# Changes to a minibinder against a bacterial DUF433 domain-containing protein

The target was a DUF433 domain-containing protein from bacteria.

Target sequence: MIGNAKWRDRAMIQDQPAGVHSDPRIMGGTPVFVGTRVPFQTLLDYLEAGQPLSDFLDDFPTVVREQAIAALEEAKEALLARARATG

Starting binder: MSPARRAIIATFRLVIRLVIKLIDKGDNEGGYELATIFREGARELAAESPDDPEYARELRRVDEQLARLIEKAR

A model of the two together, with the target as the first chain:
């Protein structure tokens, strides 16, 4: 019934690198770095395996360092939001 | 402390482990960035939780551990 033109307008916003986003049409809504198909989970897998951030960026050059940092900041913000919503 | 808050603490402890791994592998810049980001989060939650002293204490422990790791990574 109601078309939501807001998400179309958002898609036309400048392509400044943000961190990650979830789109149900991309990998079932798995968070990916904006402008790429690289999952955020892949960065976490690298870090958990003890691989440096630079190795991840070298392996996935479509992801820039600023996006990786922004994604980590967004993960922190999501953690805080979850903490604030549960009690 | 609720199960949800226990899960939040567990997530912060996972971040601490990741920071330690990054520093141990020589990625001090990555460790510094990750620790700085999540330290601010832990400090905010601790300040917002005076009614749950166990939760606030665990968050302050996270803050302190991340502060030490930030110093180590510089």
């Amino acid at each position: 019934m109601i078309g939501n033109a807001k998400w179309r307008d958002r898609a036309m916003i400048q392509d400044q690198p943000a961190g990650v986003h979830s789109d149900p049409r991309i990998m079932g809504g798995t968070p990916v770095f904006v402008g790429t198909r690289v999952p955020f989970q892949t960065l976490l897998d690298y870090l958990e395996a003890g691989q440096p951030l630079s190795d991840f960026l070298d392996d996935f050059p479509t992801v820039v360092r600023e996006q990786a940092i922004a994604a980590l900041e967004e993960a922190k913000e999501a953690l805080l939001a979850r903490a604030r919503a549960t009690g | 402390m609720s199960p949800a808050r226990r899960a939040i603490i567990a997530t912060f402890r996972l971040v601490i482990r990741l920071v330690i791994k990054l520093i141990d592998k020589g990625d001090n810049e990555g460790g510094y960035e990750l620790a700085t980001i999540f330290r601010e989060g832990a400090r905010e939650l601790a300040a917002e939780s005076p009614d749950d002293p166990e939760y606030a204490r665990e968050l302050r422990r996270v803050d302190e551990q991340l502060a030490r790791l930030i110093e180590k990574a510089r």

Every structure and effect described here was computed by comparing predicted complexes, and none was measured.

## V15→A

The call for V15→A in the binder was that predicted binding went down. V15, in helix 1, had no steady contact with the target, yet the alanine candidate could not be placed on the target with confidence. Contacts did not explain this, though valine may have supported the binder's own fold. The starting design remained the incumbent.

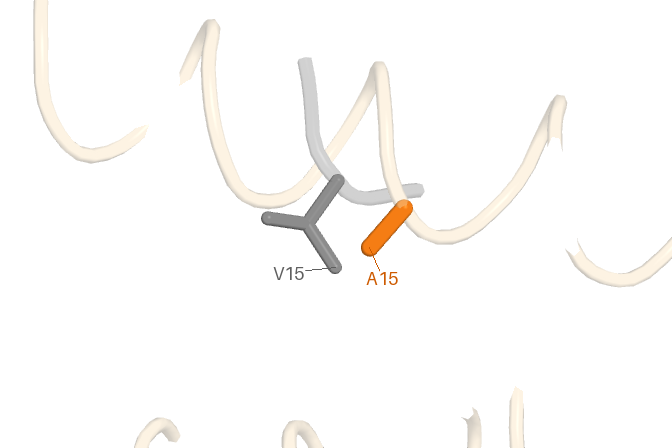
Binder V15→A, with the old side chain gray and the new one orange; target residues, blue in close-ups, were too distant to draw. Dashes in these pictures mark polar contacts in a single prediction; the description keeps to bonds found in a majority of the models.

## K25→Y

K25→Y in the binder was expected to leave affinity about intact. Lysine and tyrosine both rested against G50 in a target loop, suggesting that this helix 1 contact did not depend on a positive charge. The change was not kept.

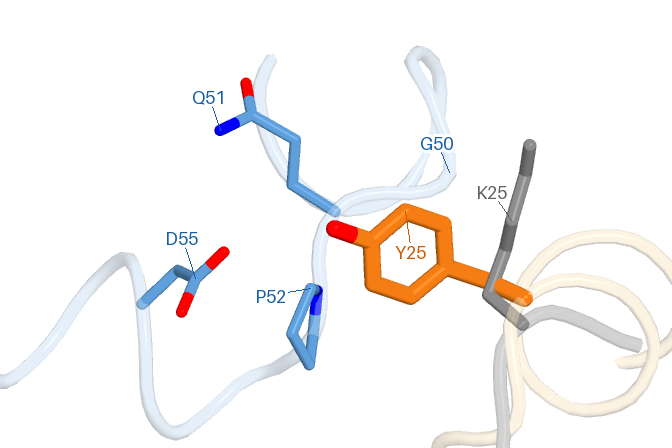
Binder K25→Y with target G50, Q51, P52 and D55.

## A7→D, I37→E and E48→Y

Compared with the incumbent, the candidate with A7→D, I37→E and E48→Y was predicted to have reduced affinity. It had no reliable bound arrangement and was dropped. Binder A7, in helix 1, had made no steady contact. In helix 2, I37 had packed against target L72, E73 and K76, and binder E48 had formed a salt bridge with target R84. Charging a packed position and removing a salt bridge could both have hurt, but their effects were not separated.

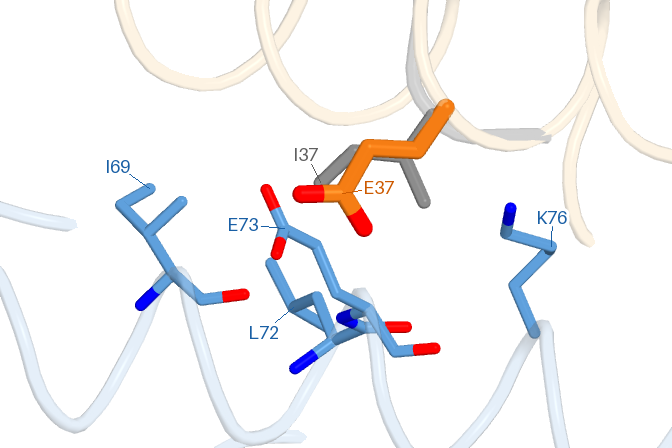
Binder I37→E, overlaid on the earlier pose, with target I69, L72, E73 and K76.

## D27→K, I37→K and F38→L

D27→K, I37→K and F38→L were tried together; modelled binding dropped. Binder D27, in a loop, had lain against target P52, while I37 and F38 together had covered target L72, E73, A75, K76 and L79. The candidate found no convincing pose and was discarded. Disruption of that largely nonpolar packing was a plausible cause, although no single change could be blamed.

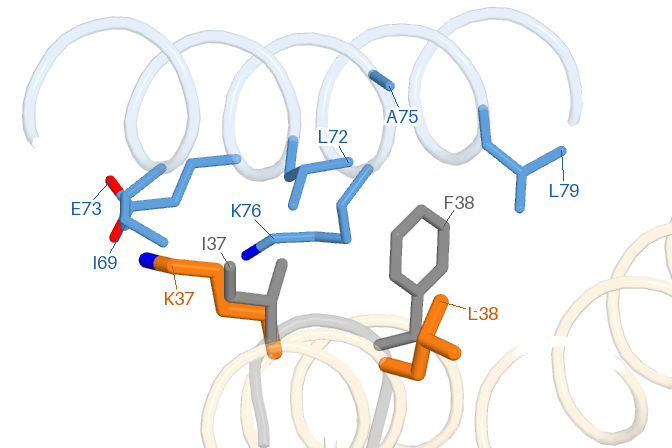
Binder I37→K and F38→L, overlaid on the earlier pose, with target I69, L72, E73, A75, K76 and L79.

## L18→S

L18→S was assessed, and the predicted verdict was neutral. The leucine, in binder helix 1, had packed against target L47 and E48, which the small, polar serine only grazed. That packing apparently contributed little, but the incumbent kept L18.

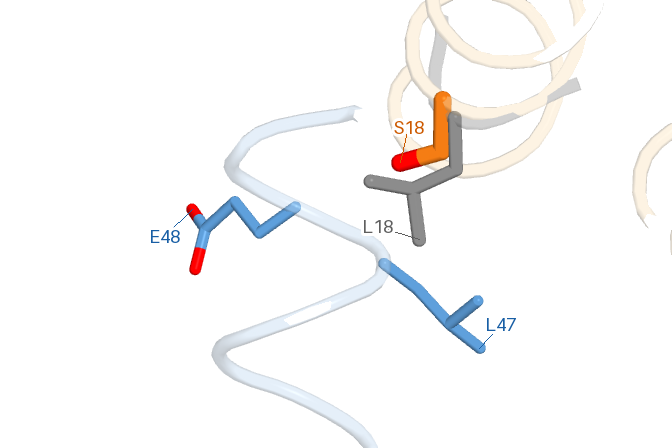
Binder L18→S with target L47 and E48.

## E29→R

For predicted binding, E29→R was highly beneficial. Binder E29, in helix 2, had formed a salt bridge with target R65. Arginine instead packed against R65, bringing two positive charges together, and binder K21 stopped packing against target E48.

These contacts did not readily explain the gain. Arginines can stack despite their charge, and binder E33 now formed a salt bridge with target R65, which may have compensated. This candidate became the incumbent.

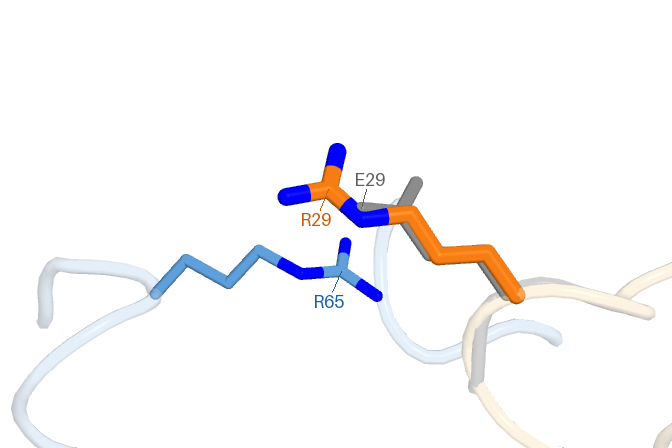
Binder E29→R with target R65.

## I8→V, K21→R and L22→V

For I8→V, K21→R and L22→V, all in binder helix 1, the computed call was that binding went sharply down. V8 retained contact with target L79 and A83 but lost R82, and V22 scarcely reached target L47, where leucine had packed. Like lysine, R21 hydrogen-bonded to the backbone of target E48 and lay against G50. The two shortened side chains were thus the likelier causes, though neither was tested alone. The incumbent stood.

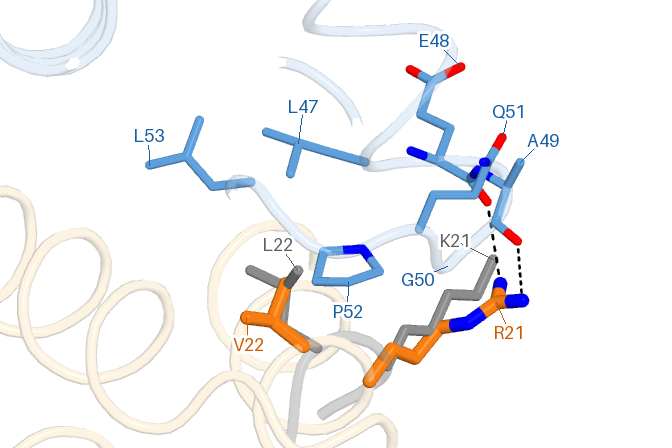
Binder K21→R and L22→V with target L47, E48, A49, G50, Q51, P52 and L53.

## E64→S

E64→S in the binder was expected to leave affinity essentially unchanged. Neither side chain at this helix 3 position made steady contact with the target, which fitted the result. The change was not carried forward.

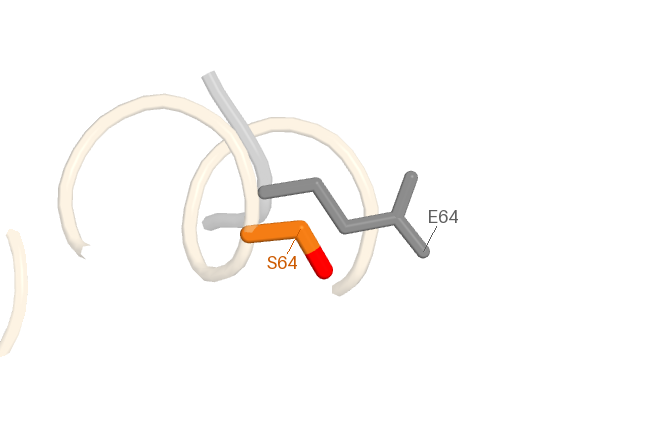
Binder E64→S, with no target residue near enough to draw.

## I37→R

Relative to the incumbent, I37→R was predicted to reduce affinity greatly. Isoleucine had sat against target L72, E73 and K76, whereas arginine left the binder without a dependable placement. This lone change suggested that the site suited a compact hydrophobic group, able to pack against leucine and the carbon stems of the charged residues. I37 was retained.

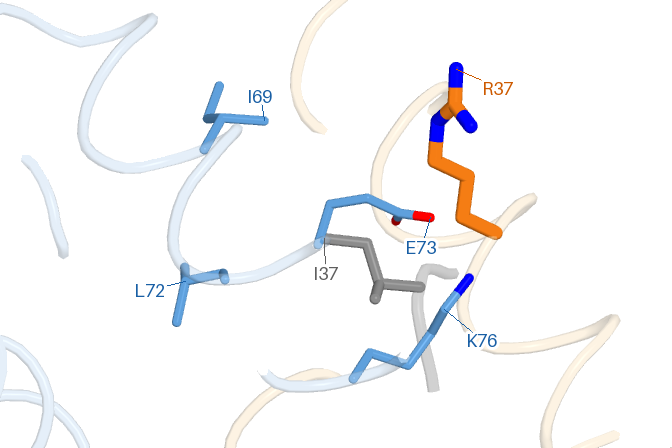
Binder I37→R with target I69, L72, E73 and K76.

## E33→D

E33→D was tried; binding fell steeply in the model. Both acids at this position in binder helix 2 formed a salt bridge with target R65 and packed against target I69, so the contacts alone did not account for the loss. Aspartate is one methylene shorter and may have reached those partners with poorer geometry. The incumbent kept E33.

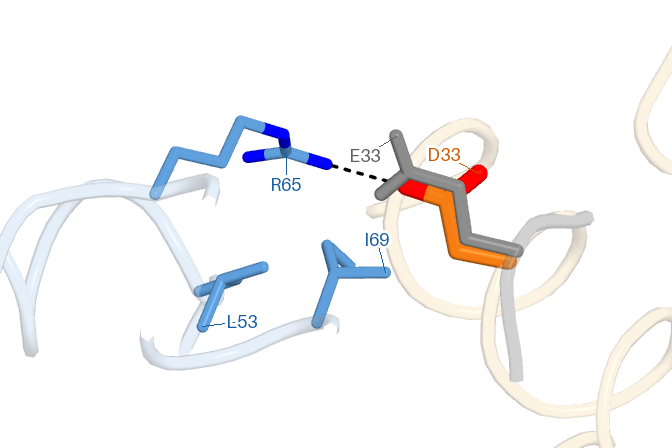
Binder E33→D with target L53, R65 and I69.

## G41→A

The predicted verdict on G41→A was a large loss. Glycine, in binder helix 2, had only brushed target K76 and L80, while alanine packed against both. The added methyl group may have acted as a wedge where the helices needed to lie close. The candidate was set aside.

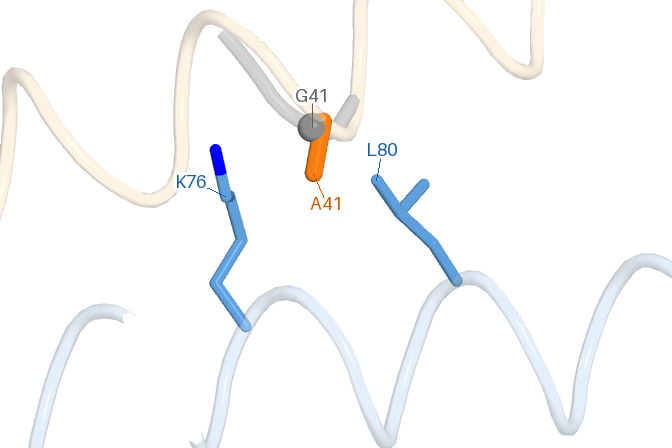
Binder G41→A with target K76 and L80.

## I37→Y

For modelled binding, I37→Y was very harmful. Isoleucine's fit against target L72, E73 and K76 gave way to an uncertain pose. Since an uncharged aromatic ring also fared badly here, size and shape probably mattered as well as polarity. The incumbent was unchanged.

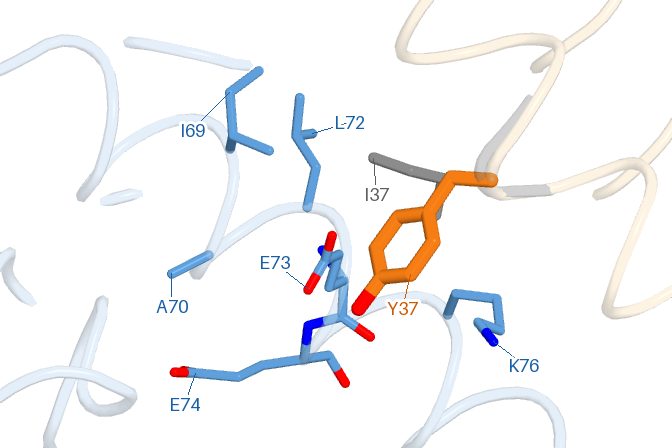
Binder I37→Y, overlaid on the earlier pose, with target I69, A70, L72, E73, E74 and K76.

## L14→Y, G30→T and S49→N

The call for L14→Y, G30→T and S49→N was that predicted binding went up. In binder helix 1, L14 had hardly touched target E48, whereas Y14 packed against it and formed a hydrogen bond. In helix 2, G30 had only skimmed target R65, whereas T30 hydrogen-bonded to it and packed against target L53. Binder loop position 49 made no steady contact before or after.

Tyrosine and threonine each pair a hydroxyl with a nonpolar surface, which plausibly suited these partly charged sites, but neither could be credited alone. All three changes entered the new incumbent.

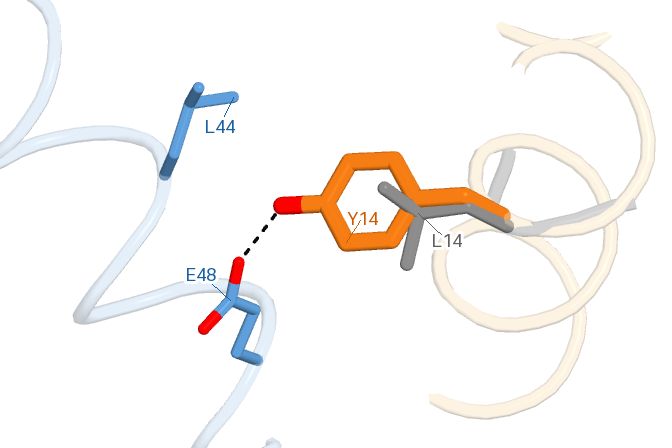
Binder L14→Y with target L44 and E48.

## K25→R, R29→E and T30→G

K25→R, R29→E and T30→G in the binder were expected to lower affinity substantially. R25 lay against target G50 as lysine had. The other two changes restored starting residues: E29 regained its salt bridge with target R65, and G30 gave up threonine's contacts with target L53 and R65. The loss agreed with the earlier preference for R29 and with a useful role for T30, without apportioning the effect. None of these changes was kept.

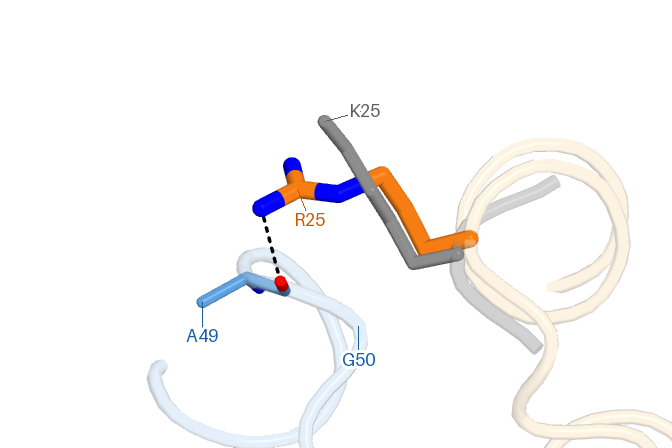
Binder K25→R, with the old binder overlaid on the new pose, beside target A49 and G50.

## F12→R, K25→M and E40→Y

Against the incumbent, F12→R, K25→M and E40→Y were predicted to reduce affinity severely. Binder F12, in helix 1, had packed against target L79, and binder K25 against target G50. Binder E40, in helix 2, had made only glancing contact with target K76. No trustworthy pose emerged, and the candidate was dropped. Placing a charge beside the target's leucine was one possible cause, though the other changes could have contributed.

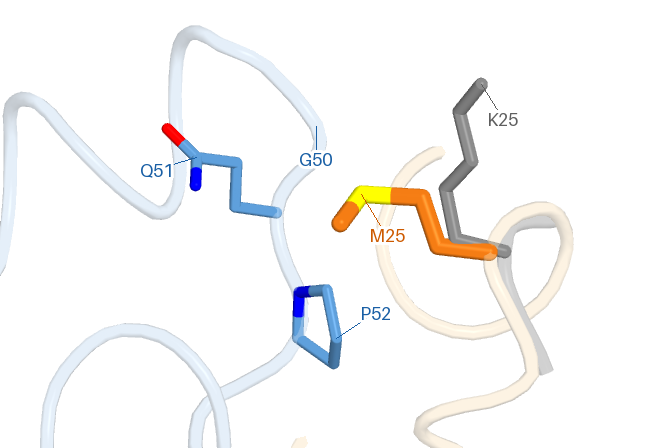
Binder K25→M, overlaid on the earlier pose, with target G50, Q51 and P52.

## F12→A

F12→A was tried; computed binding dropped. Alanine lost the ring's contact with target L79, and binder F38 also ceased to pack against target A75. F12 therefore seemed both to cover a hydrophobic spot and to help position the neighboring helix. It was retained.

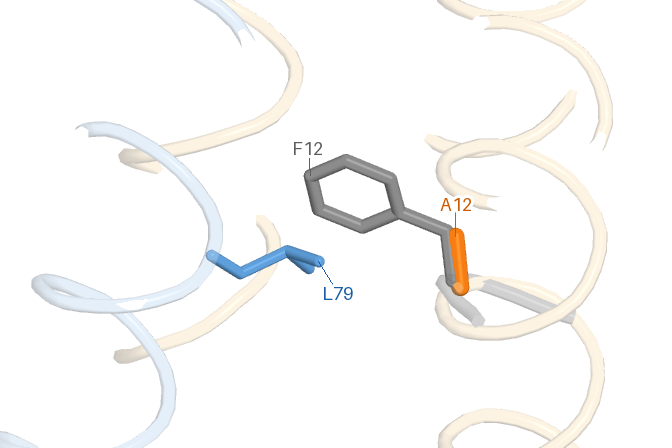
Binder F12→A with target L79.

## The resulting design

The best design overall carried L14→Y, E29→R, G30→T and S49→N. It was predicted to bind far better than the starting binder, and its interface was modelled with confidence.

Final binder: MSPARRAIIATFRYVIRLVIKLIDKGDNRTGYELATIFREGARELAAENPDDPEYARELRRVDEQLARLIEKAR

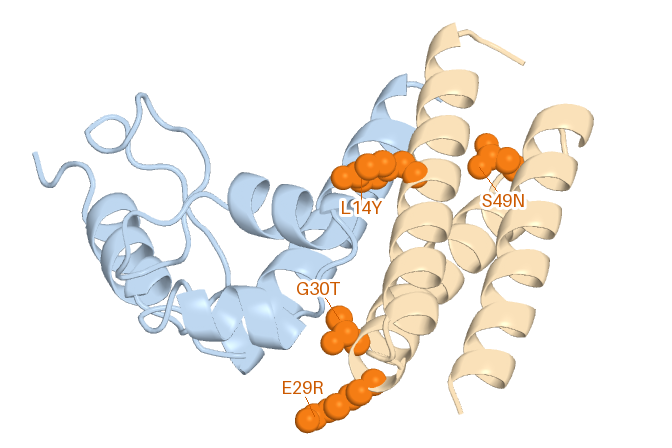
The whole final complex, with the target pale blue, the binder pale orange and side chains that differ from the start as orange spheres.

## What the predictions favored

The predictions favored a hydrophobic binder face against the target helix running through L72, A75, L79, L80 and A83. Binder I8, F12, L34, I37, F38 and L45 supplied it. The clearest preferences were for compact, nonpolar isoleucine at 37, a large hydrophobic side chain at 12 and glycine at 41.

Around target R65, the favored binder residues were arginine at 29 and glutamate rather than aspartate at 33. The hydroxyl-bearing T30 there, and Y14 beside target E48, were favored as part of a group. Binder E44 and E48 formed salt bridges with target R84, but neither was tested alone.

Binder positions 18, 25 and 64 tolerated serine, tyrosine and serine, respectively. The predictions argued against charged or bulky residues at 37, alanine at 12, 15 or 41 and, less certainly, shortening I8 and L22. They also cautioned against judging a change by contacts alone, since both the salt bridge at 29 and the extra packing at 41 accompanied weaker predicted binding.